# Substitutions in a nanobody against a Bacillota flavodoxin-like domain

A phenylalanine on a β-strand, next to a helix bearing both charged and hydrophobic side chains, is the landmark of this site. The target was a flavodoxin-like domain-containing protein from Bacillota, and the binder was a nanobody. Every structure and binding outcome here was computed rather than measured.

Target sequence: MRVLIMHSGEGKIADLAQSLQRSFEKEGSRADLVSAAEGSTPISSAPYDLVCLLSSFSGLFKPKVPVEIDNILKRCTRLEGKKGAAFVPAKLGSTKALRLLMSLMERQGMIVDYFSTLSSPADAQSAAQRLASTAR

Starting nanobody: QVQLQESGGGLVQAGGSLRLSCAASGSLSGGFLMGWYRQAPGKQREFVAISYKRASMDAGSVKGRFTISRDNAKNTVYLQMNSLEPEDTAVYYCNVLTVTDEYWGQGTQVTVSA

Computed backbone of the complex, before any changes:
């Protein structure tokens, strides 16, 4: 399986995205990382079987994700019909943030039928195992 | 207006099982999460499980004992609770989350006796 992992940028989200990449590779997949905070180069999703989007968020009742998430989704091509997975940190407001993140991906035409919170490398390993097993 | 009707709560002995149901009726459009939270006396409401399409996520404390499932044709979510323990005693609330709105049921009491 070829996996594209896009994430909102610096801090714990970037560390979790790296853990997710290593976890997919342990499962026999190829995984590429792209930071939404870096570059403006167009990204093609066509080579990938799965696109993962990891985002930080702020706010409780009306969570917001970094503007870089909207920007990287616009930079990414061939997303219509692409399988997606959405991830946010585990904290108060996570379910609303997940619903928002999934809606942004769905507005690009993605099929998003996997989601979870991530707080640790163990969470990333669990997600990669589940996603790799359903792809087989 | 969206209305949530919970059922399936009650009194059960430790080690027993219960199945909660929550049916959503009214104007629901788009994709929405359906799930369960619980609140024990004197504690804050805590996450139990949510479902969206074929995916689900549950709290670590109930992993392996509780199973969430969903019948999308009926807009109904279920919580199968096995190996119940006294600390599972709480009011269980159904929750529906759309992109714009959040809805809560009135709650159903689950009491697990020793």

Numbering is sequential along each chain, with no antibody scheme, and residues belong to the nanobody unless labelled as the target's.

At the start, CDR2 lay against that phenylalanine, target F115, while CDR1 and CDR3 met the helix around target R99. Each step was made on, and compared with, the best sequence so far, called the working design.

## Step 1: Y52F and A55E

In CDR2, Y52 lay against target R99, M102, E106 and F115 and hydrogen-bonded to that glutamate, while A55 touched target D113 and F115. Y52F with A55E probably made no difference to predicted binding, and neither was kept.

F52 retained only target M102 and F115, but E55 formed a salt bridge with target R130, and K53 another with target D113. These gains may have offset the lost hydrogen bond.

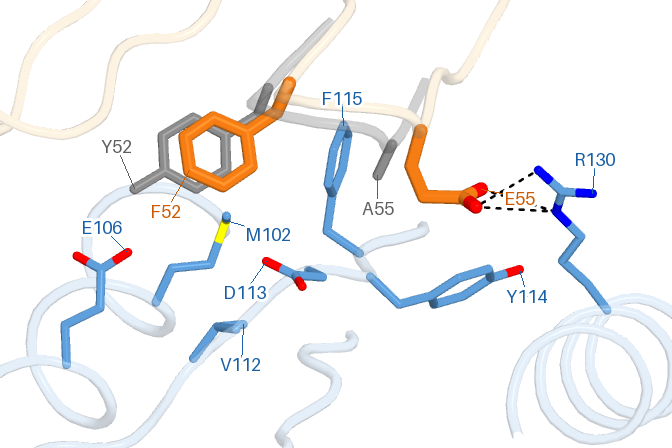
Y52F and A55E, with old side chains in gray, new ones in orange and target residues, including E106, F115 and R130, in blue. Here and below, any dashes link polar atoms that lie close in one sampled model; only those that persist from model to model count as bonds in the text.

## Step 2: F32Q, L33E and I50V

In CDR1, F32 grazed target R99 and L33 rested on it, while I50 in CDR2 met target F115. Once F32Q, L33E and I50V were in the sequence, predicted affinity was far lower.

No reliable pose emerged. Placing a carboxylate near the target's hydrophobic residues through L33E is a plausible cause, though it was not tested alone.

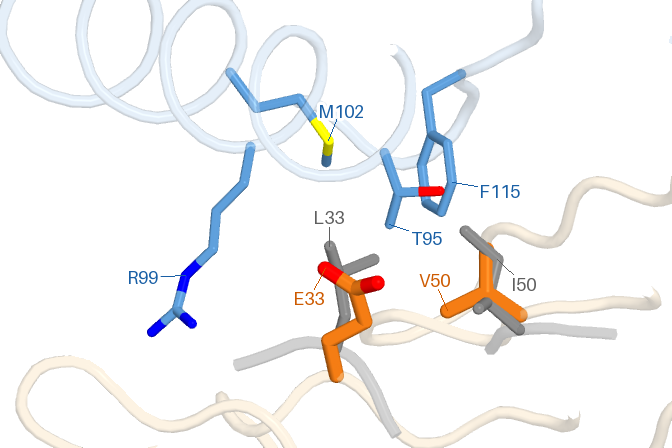
L33E and I50V with target T95, R99, M102 and F115.

## Step 3: A55I and M57H

A55 sat against target D113 and F115, and M57, also in CDR2, ran along target F115, S116 and T117. The prediction for A55I with M57H: a worse binder.

The nanobody could not be placed with confidence. Branched isoleucine may have crowded the strand, or histidine may have followed it less well than flexible methionine.

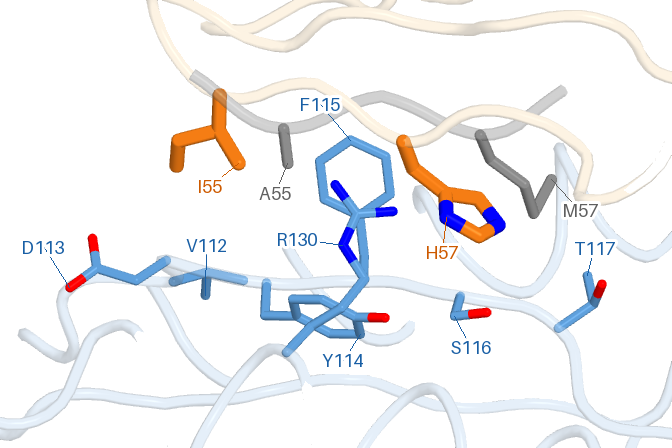
A55I and M57H with target residues V112 through T117.

## Step 4: K53R and V99E

K53 in CDR2 only brushed target E106 and D113, and V99 in CDR3 leaned on target R99. Per the model, K53R with V99E probably enhanced recognition of the target, and both entered the working design.

R53 formed a salt bridge with target E106, while E99 kept the contact with target R99 and paired with target R107. Better charge matching along the helix likely helped, although the credit cannot be divided.

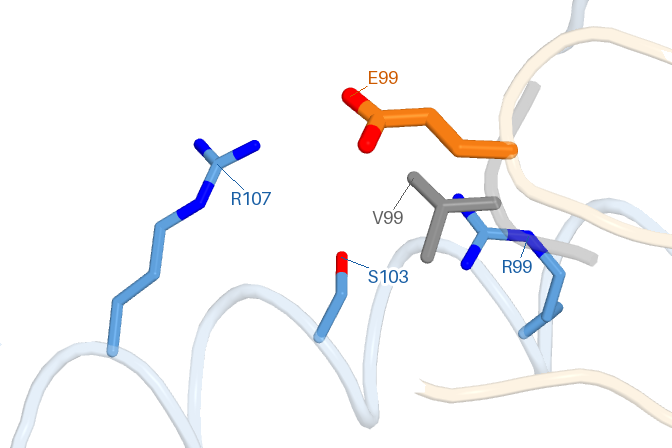
V99E with target R99, S103 and R107.

## Step 5: R53S and M57I

R53 was paired with target E106, and M57 now touched target L98 as well as F115, S116 and T117. The change to R53S and M57I seemed to hurt predicted binding.

S53 hardly reached target E106, I57 kept only target F115 and S116, and E102 lost its salt bridge to target K96. Shorter reach at either substituted position could explain the decline.

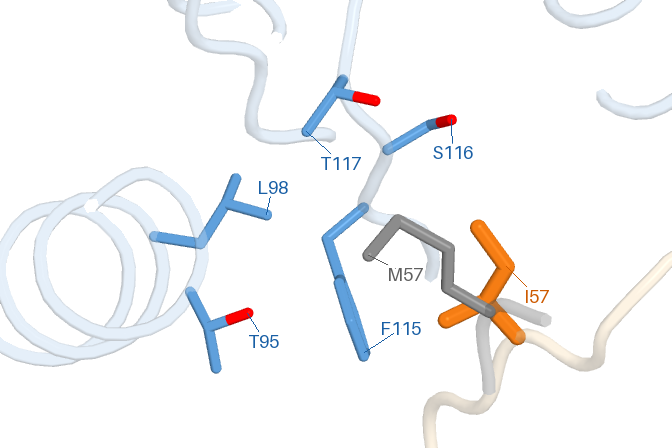
M57I with target L98, F115, S116 and T117.

## Step 6: A55S and M57E

A55 contacted target D113 and F115, while M57 spanned target L98 and the strand. Looking at A55S with M57E, the predicted binding verdict was strongly unfavorable.

There was no trustworthy pose to inspect. M57E is the likelier culprit on chemical grounds, since glutamate gives up favorable contact with water when pressed against leucine and phenylalanine.

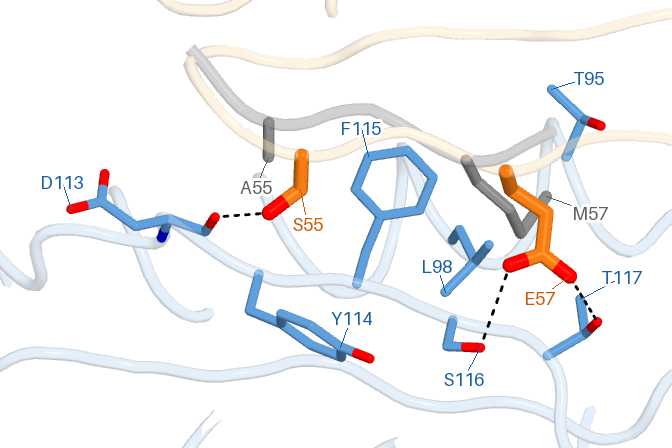
A55S and M57E with target L98, D113, F115 and T117.

## Step 7: G31S, A55G and S56D

The backbone of G31 in CDR1 hydrogen-bonded to target R99, A55 met target D113 and F115, and S56 skimmed the latter. G31S, A55G and S56D together probably impaired binding, by a large predicted margin.

No dependable placement was found. Removing one glycine and adding another may have altered both loops, and aspartate may have been a poor neighbor for the target's aromatic ring.

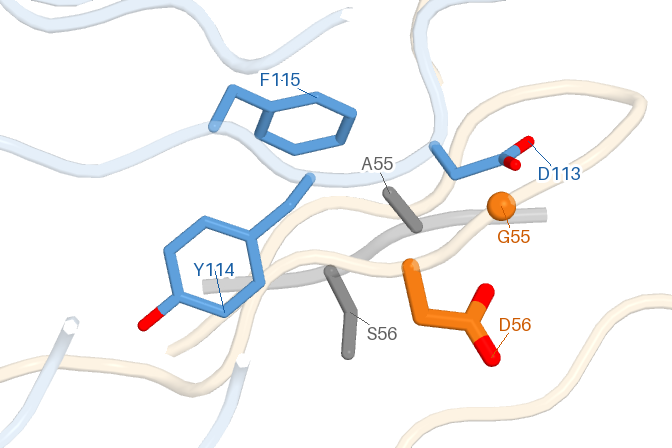
A55G and S56D with target D113, Y114 and F115.

## Step 8: F32Y, L33F and E99V

F32 had no consistent contact, L33 touched target T95 and R99, and E99 lay on target R99 while pairing with target R107. Once F32Y, L33F and the reversion E99V were in the sequence, predicted affinity was higher. All three were carried forward.

F33 reached target L98, R99, M102 and F115, bridging helix and strand, whereas Y32 only grazed target R99. V99 met target R99 and S103, and R53 switched from target E106 to D113. Both salt bridges from step 4 were thus gone. Broader hydrophobic packing by F33 plausibly outweighed that, though its effect was not isolated.

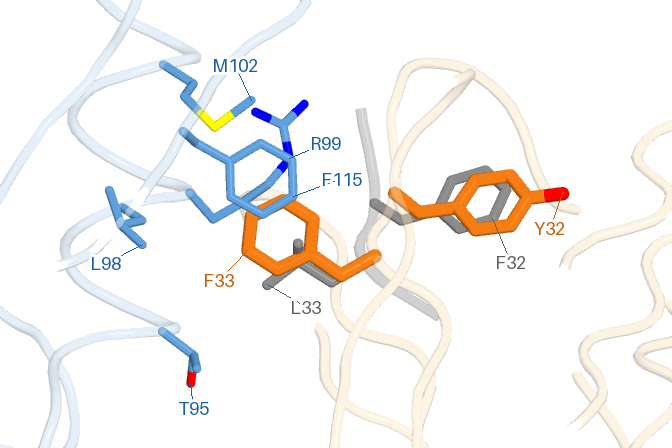
L33F and F32Y with target L98, R99, M102 and F115.

## Step 9: Y32G and S56L

Y32 and S56 made only glancing contact with target R99 and F115, respectively. Y32G with S56L: a worse binder, as modelled.

The new residues made the same marginal contacts, which explain little. K63 came near the like-charged target R130, and glycine may have loosened CDR1 beside F33.

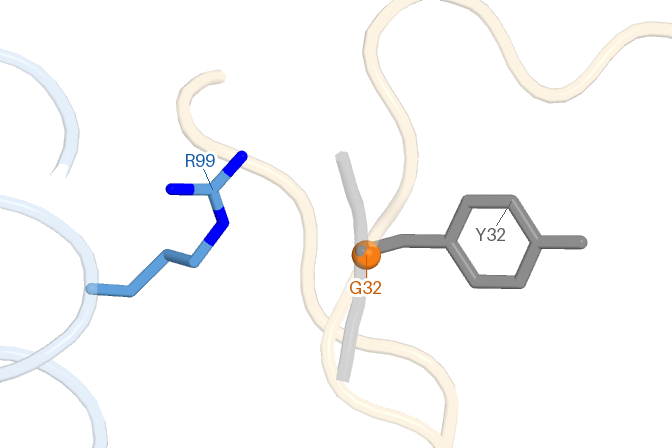
Y32G with target R99.

## Step 10: A55I and S56K

A55 rested on target F115, and S56 brushed it. Per the model, A55I with S56K probably impaired recognition of the target severely.

I55 touched target D113 and F115, and K56 had no lasting contact. Meanwhile R54 lost its salt bridge to target D113, and M57 lost target T117. The substitutions may have shifted CDR2 at the expense of these neighbors.

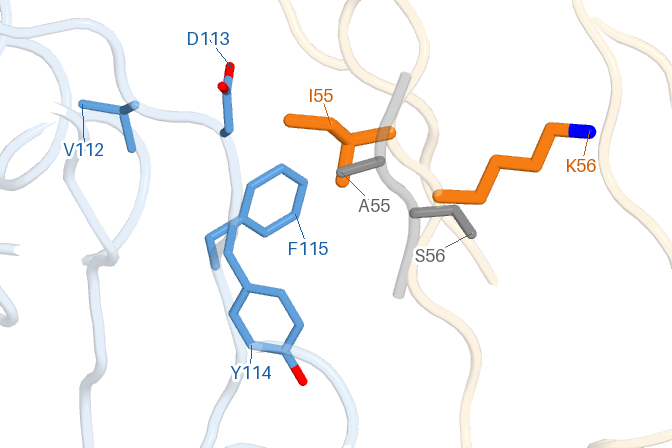
A55I and S56K with target V112, D113, Y114 and F115.

## Step 11: Y52Q and D58Y

Y52 lay on target M102 and F115 and hydrogen-bonded to target E106, while D58 in CDR2 had no stable contact. The change to Y52Q and D58Y seemed to help predicted binding, and both joined the working design.

Q52 hydrogen-bonded to target R99 and E106, and V99 gained target L100, although the hydrogen bonds from G31 to target R99 and from framework Y37 to target T95 disappeared. An amide both accepts and donates hydrogen bonds, which may suit a spot between arginine and glutamate. Y58 made no steady contact, but an indirect contribution remains possible.

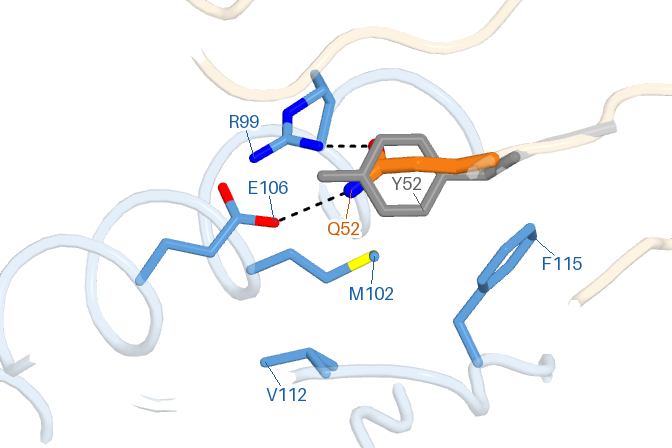
Y52Q with target R99, M102, E106 and F115.

## Step 12: A55S and T100D

A55 touched target F115, and T100 in CDR3 had no regular partner. Looking at A55S with T100D, the predicted binding verdict was neutral, so the working design stayed unchanged.

S55 kept the same contact, and D100 gained none. Serine was apparently tolerated here, which strengthens the suspicion against M57E in step 6.

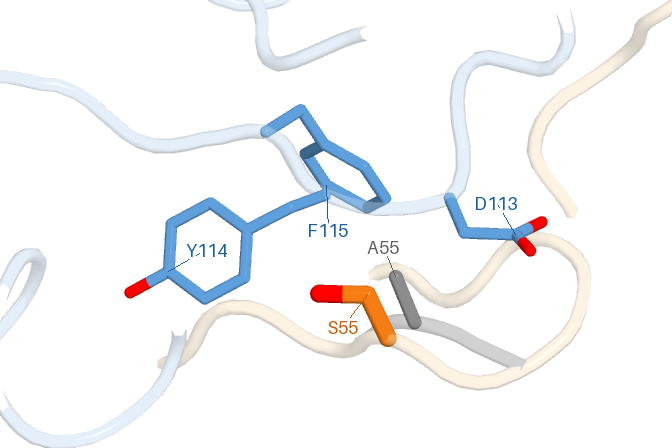
A55S with target D113, Y114 and F115.

## Step 13: R53K, S56I and L97V

R53 paired with target D113, S56 skimmed target F115, and L97 in CDR3 covered target T95, K96 and R99. R53K, S56I and L97V probably impaired binding, and the computed drop was large.

K53 lost the salt bridge, I56 remained marginal and V97 no longer reached target T95. V99 also came away from target L100 and S103. Reduced reach at positions 53 and 97 may have cost more than the restored hydrogen bond from Y37 to target T95 returned.

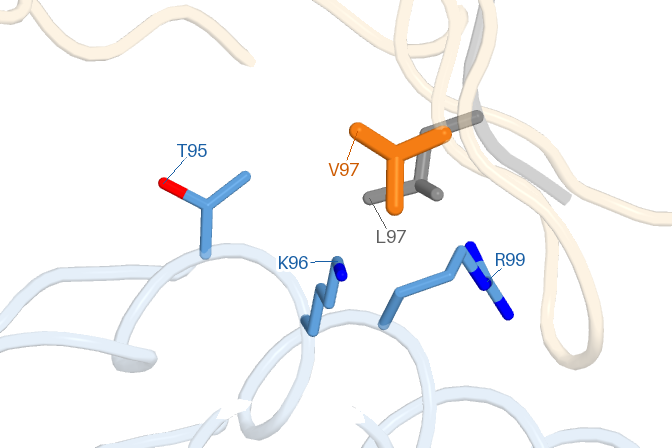
L97V with target T95, K96 and R99.

## Step 14: Y32W, S56A and V99I

Y32 grazed target R99, S56 grazed target F115, and V99 sat on target L100 and S103. Once Y32W, S56A and V99I were in the sequence, affinity was expected to be lower.

All three positions kept their partners, so the contacts do not explain this result.

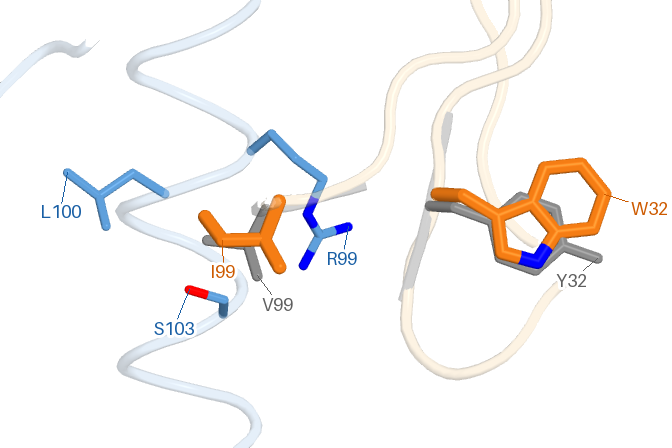
V99I and Y32W with target R99, L100 and S103.

## Step 15: S51N, Q52I and A55Y

In CDR2, S51 lightly touched target F115, A55 lay against it, and Q52 hydrogen-bonded to target R99 and E106. S51N, Q52I and A55Y: a much worse binder by prediction.

N51 had no steady contact, I52 traded both hydrogen bonds for contact with target M102 and F115, and Y55 spread over target D113, Y114 and F115. G31, Y37 and F47 gained contacts, while L97 lost target R99 and V99 lost target L100. The lost amide or the bulk at position 55 may have reseated the nanobody unfavorably.

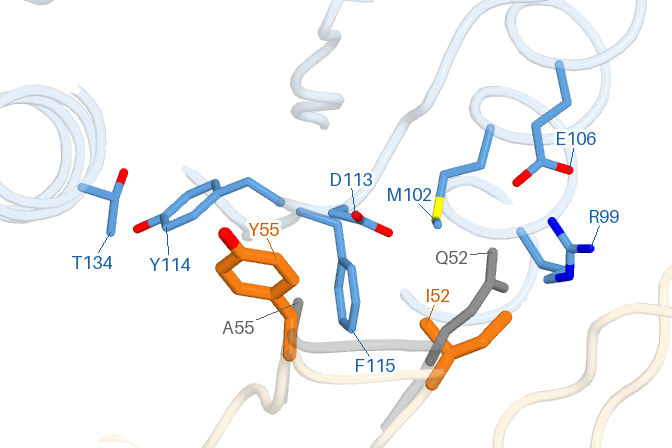
A55Y and Q52I with target R99, M102, E106, D113, Y114 and F115.

## Step 16: F33E and S51G

F33 was nestled among target T95, L98, R99, M102 and F115, and S51 just reached the last of these. Per the model, F33E with S51G probably impaired recognition of the target greatly.

As in step 2, a design with glutamate at position 33 had no convincing pose. This suggests that the patch disfavors a buried carboxylate despite the nearby target R99, although other substitutions were present both times.

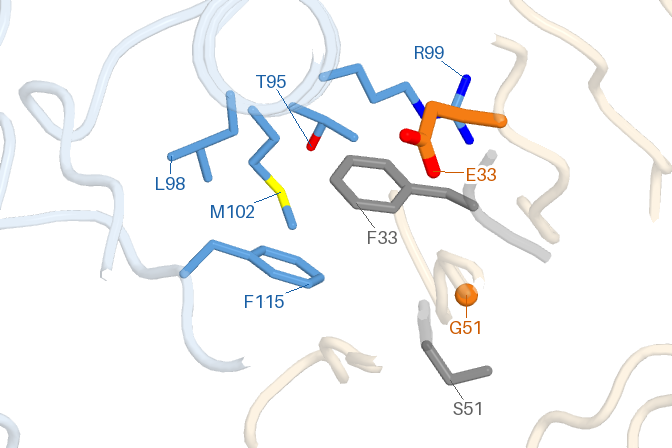
F33E and S51G with target T95, L98, R99, M102 and F115.

## The final design

The best design came from step 11 and carried F32Y, L33F, Y52Q, K53R and D58Y. It was predicted to bind far better than the starting nanobody, with a confidently modelled interface.

Final sequence: QVQLQESGGGLVQAGGSLRLSCAASGSLSGGYFMGWYRQAPGKQREFVAISQRRASMYAGSVKGRFTISRDNAKNTVYLQMNSLEPEDTAVYYCNVLTVTDEYWGQGTQVTVSA

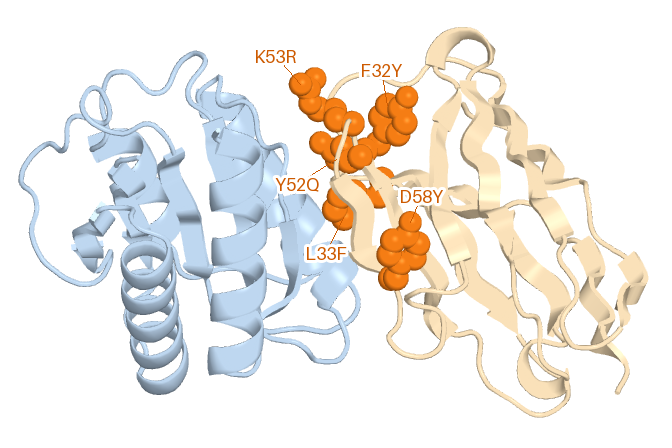
The final complex, with the target in pale blue, the nanobody in pale orange and side chains that differ from the start as orange spheres.

## What this target wants from a binder

The predictions favored a hydrophobic center, with aromatic F33 between helix and strand, I50 and A55 against target F115, and long, flexible M57 along the strand. Around it they favored matched polar groups: an amide at position 52 between target R99 and E106, arginines at 53 and 54 for target D113, and E102 for target K96. On the helix, they favored the aliphatic pair L97 and V99.

The predictions disfavored designs with glutamate at 33, histidine, isoleucine or glutamate at 57, or a bulky hydrophobic residue at 55, where serine and glutamate each appeared in a neutral step. Every design that replaced S56 also fared worse, despite its slight contact, so serine is the safer choice there. Because substitutions always came in groups, these preferences are inferences, firmest where several steps agreed.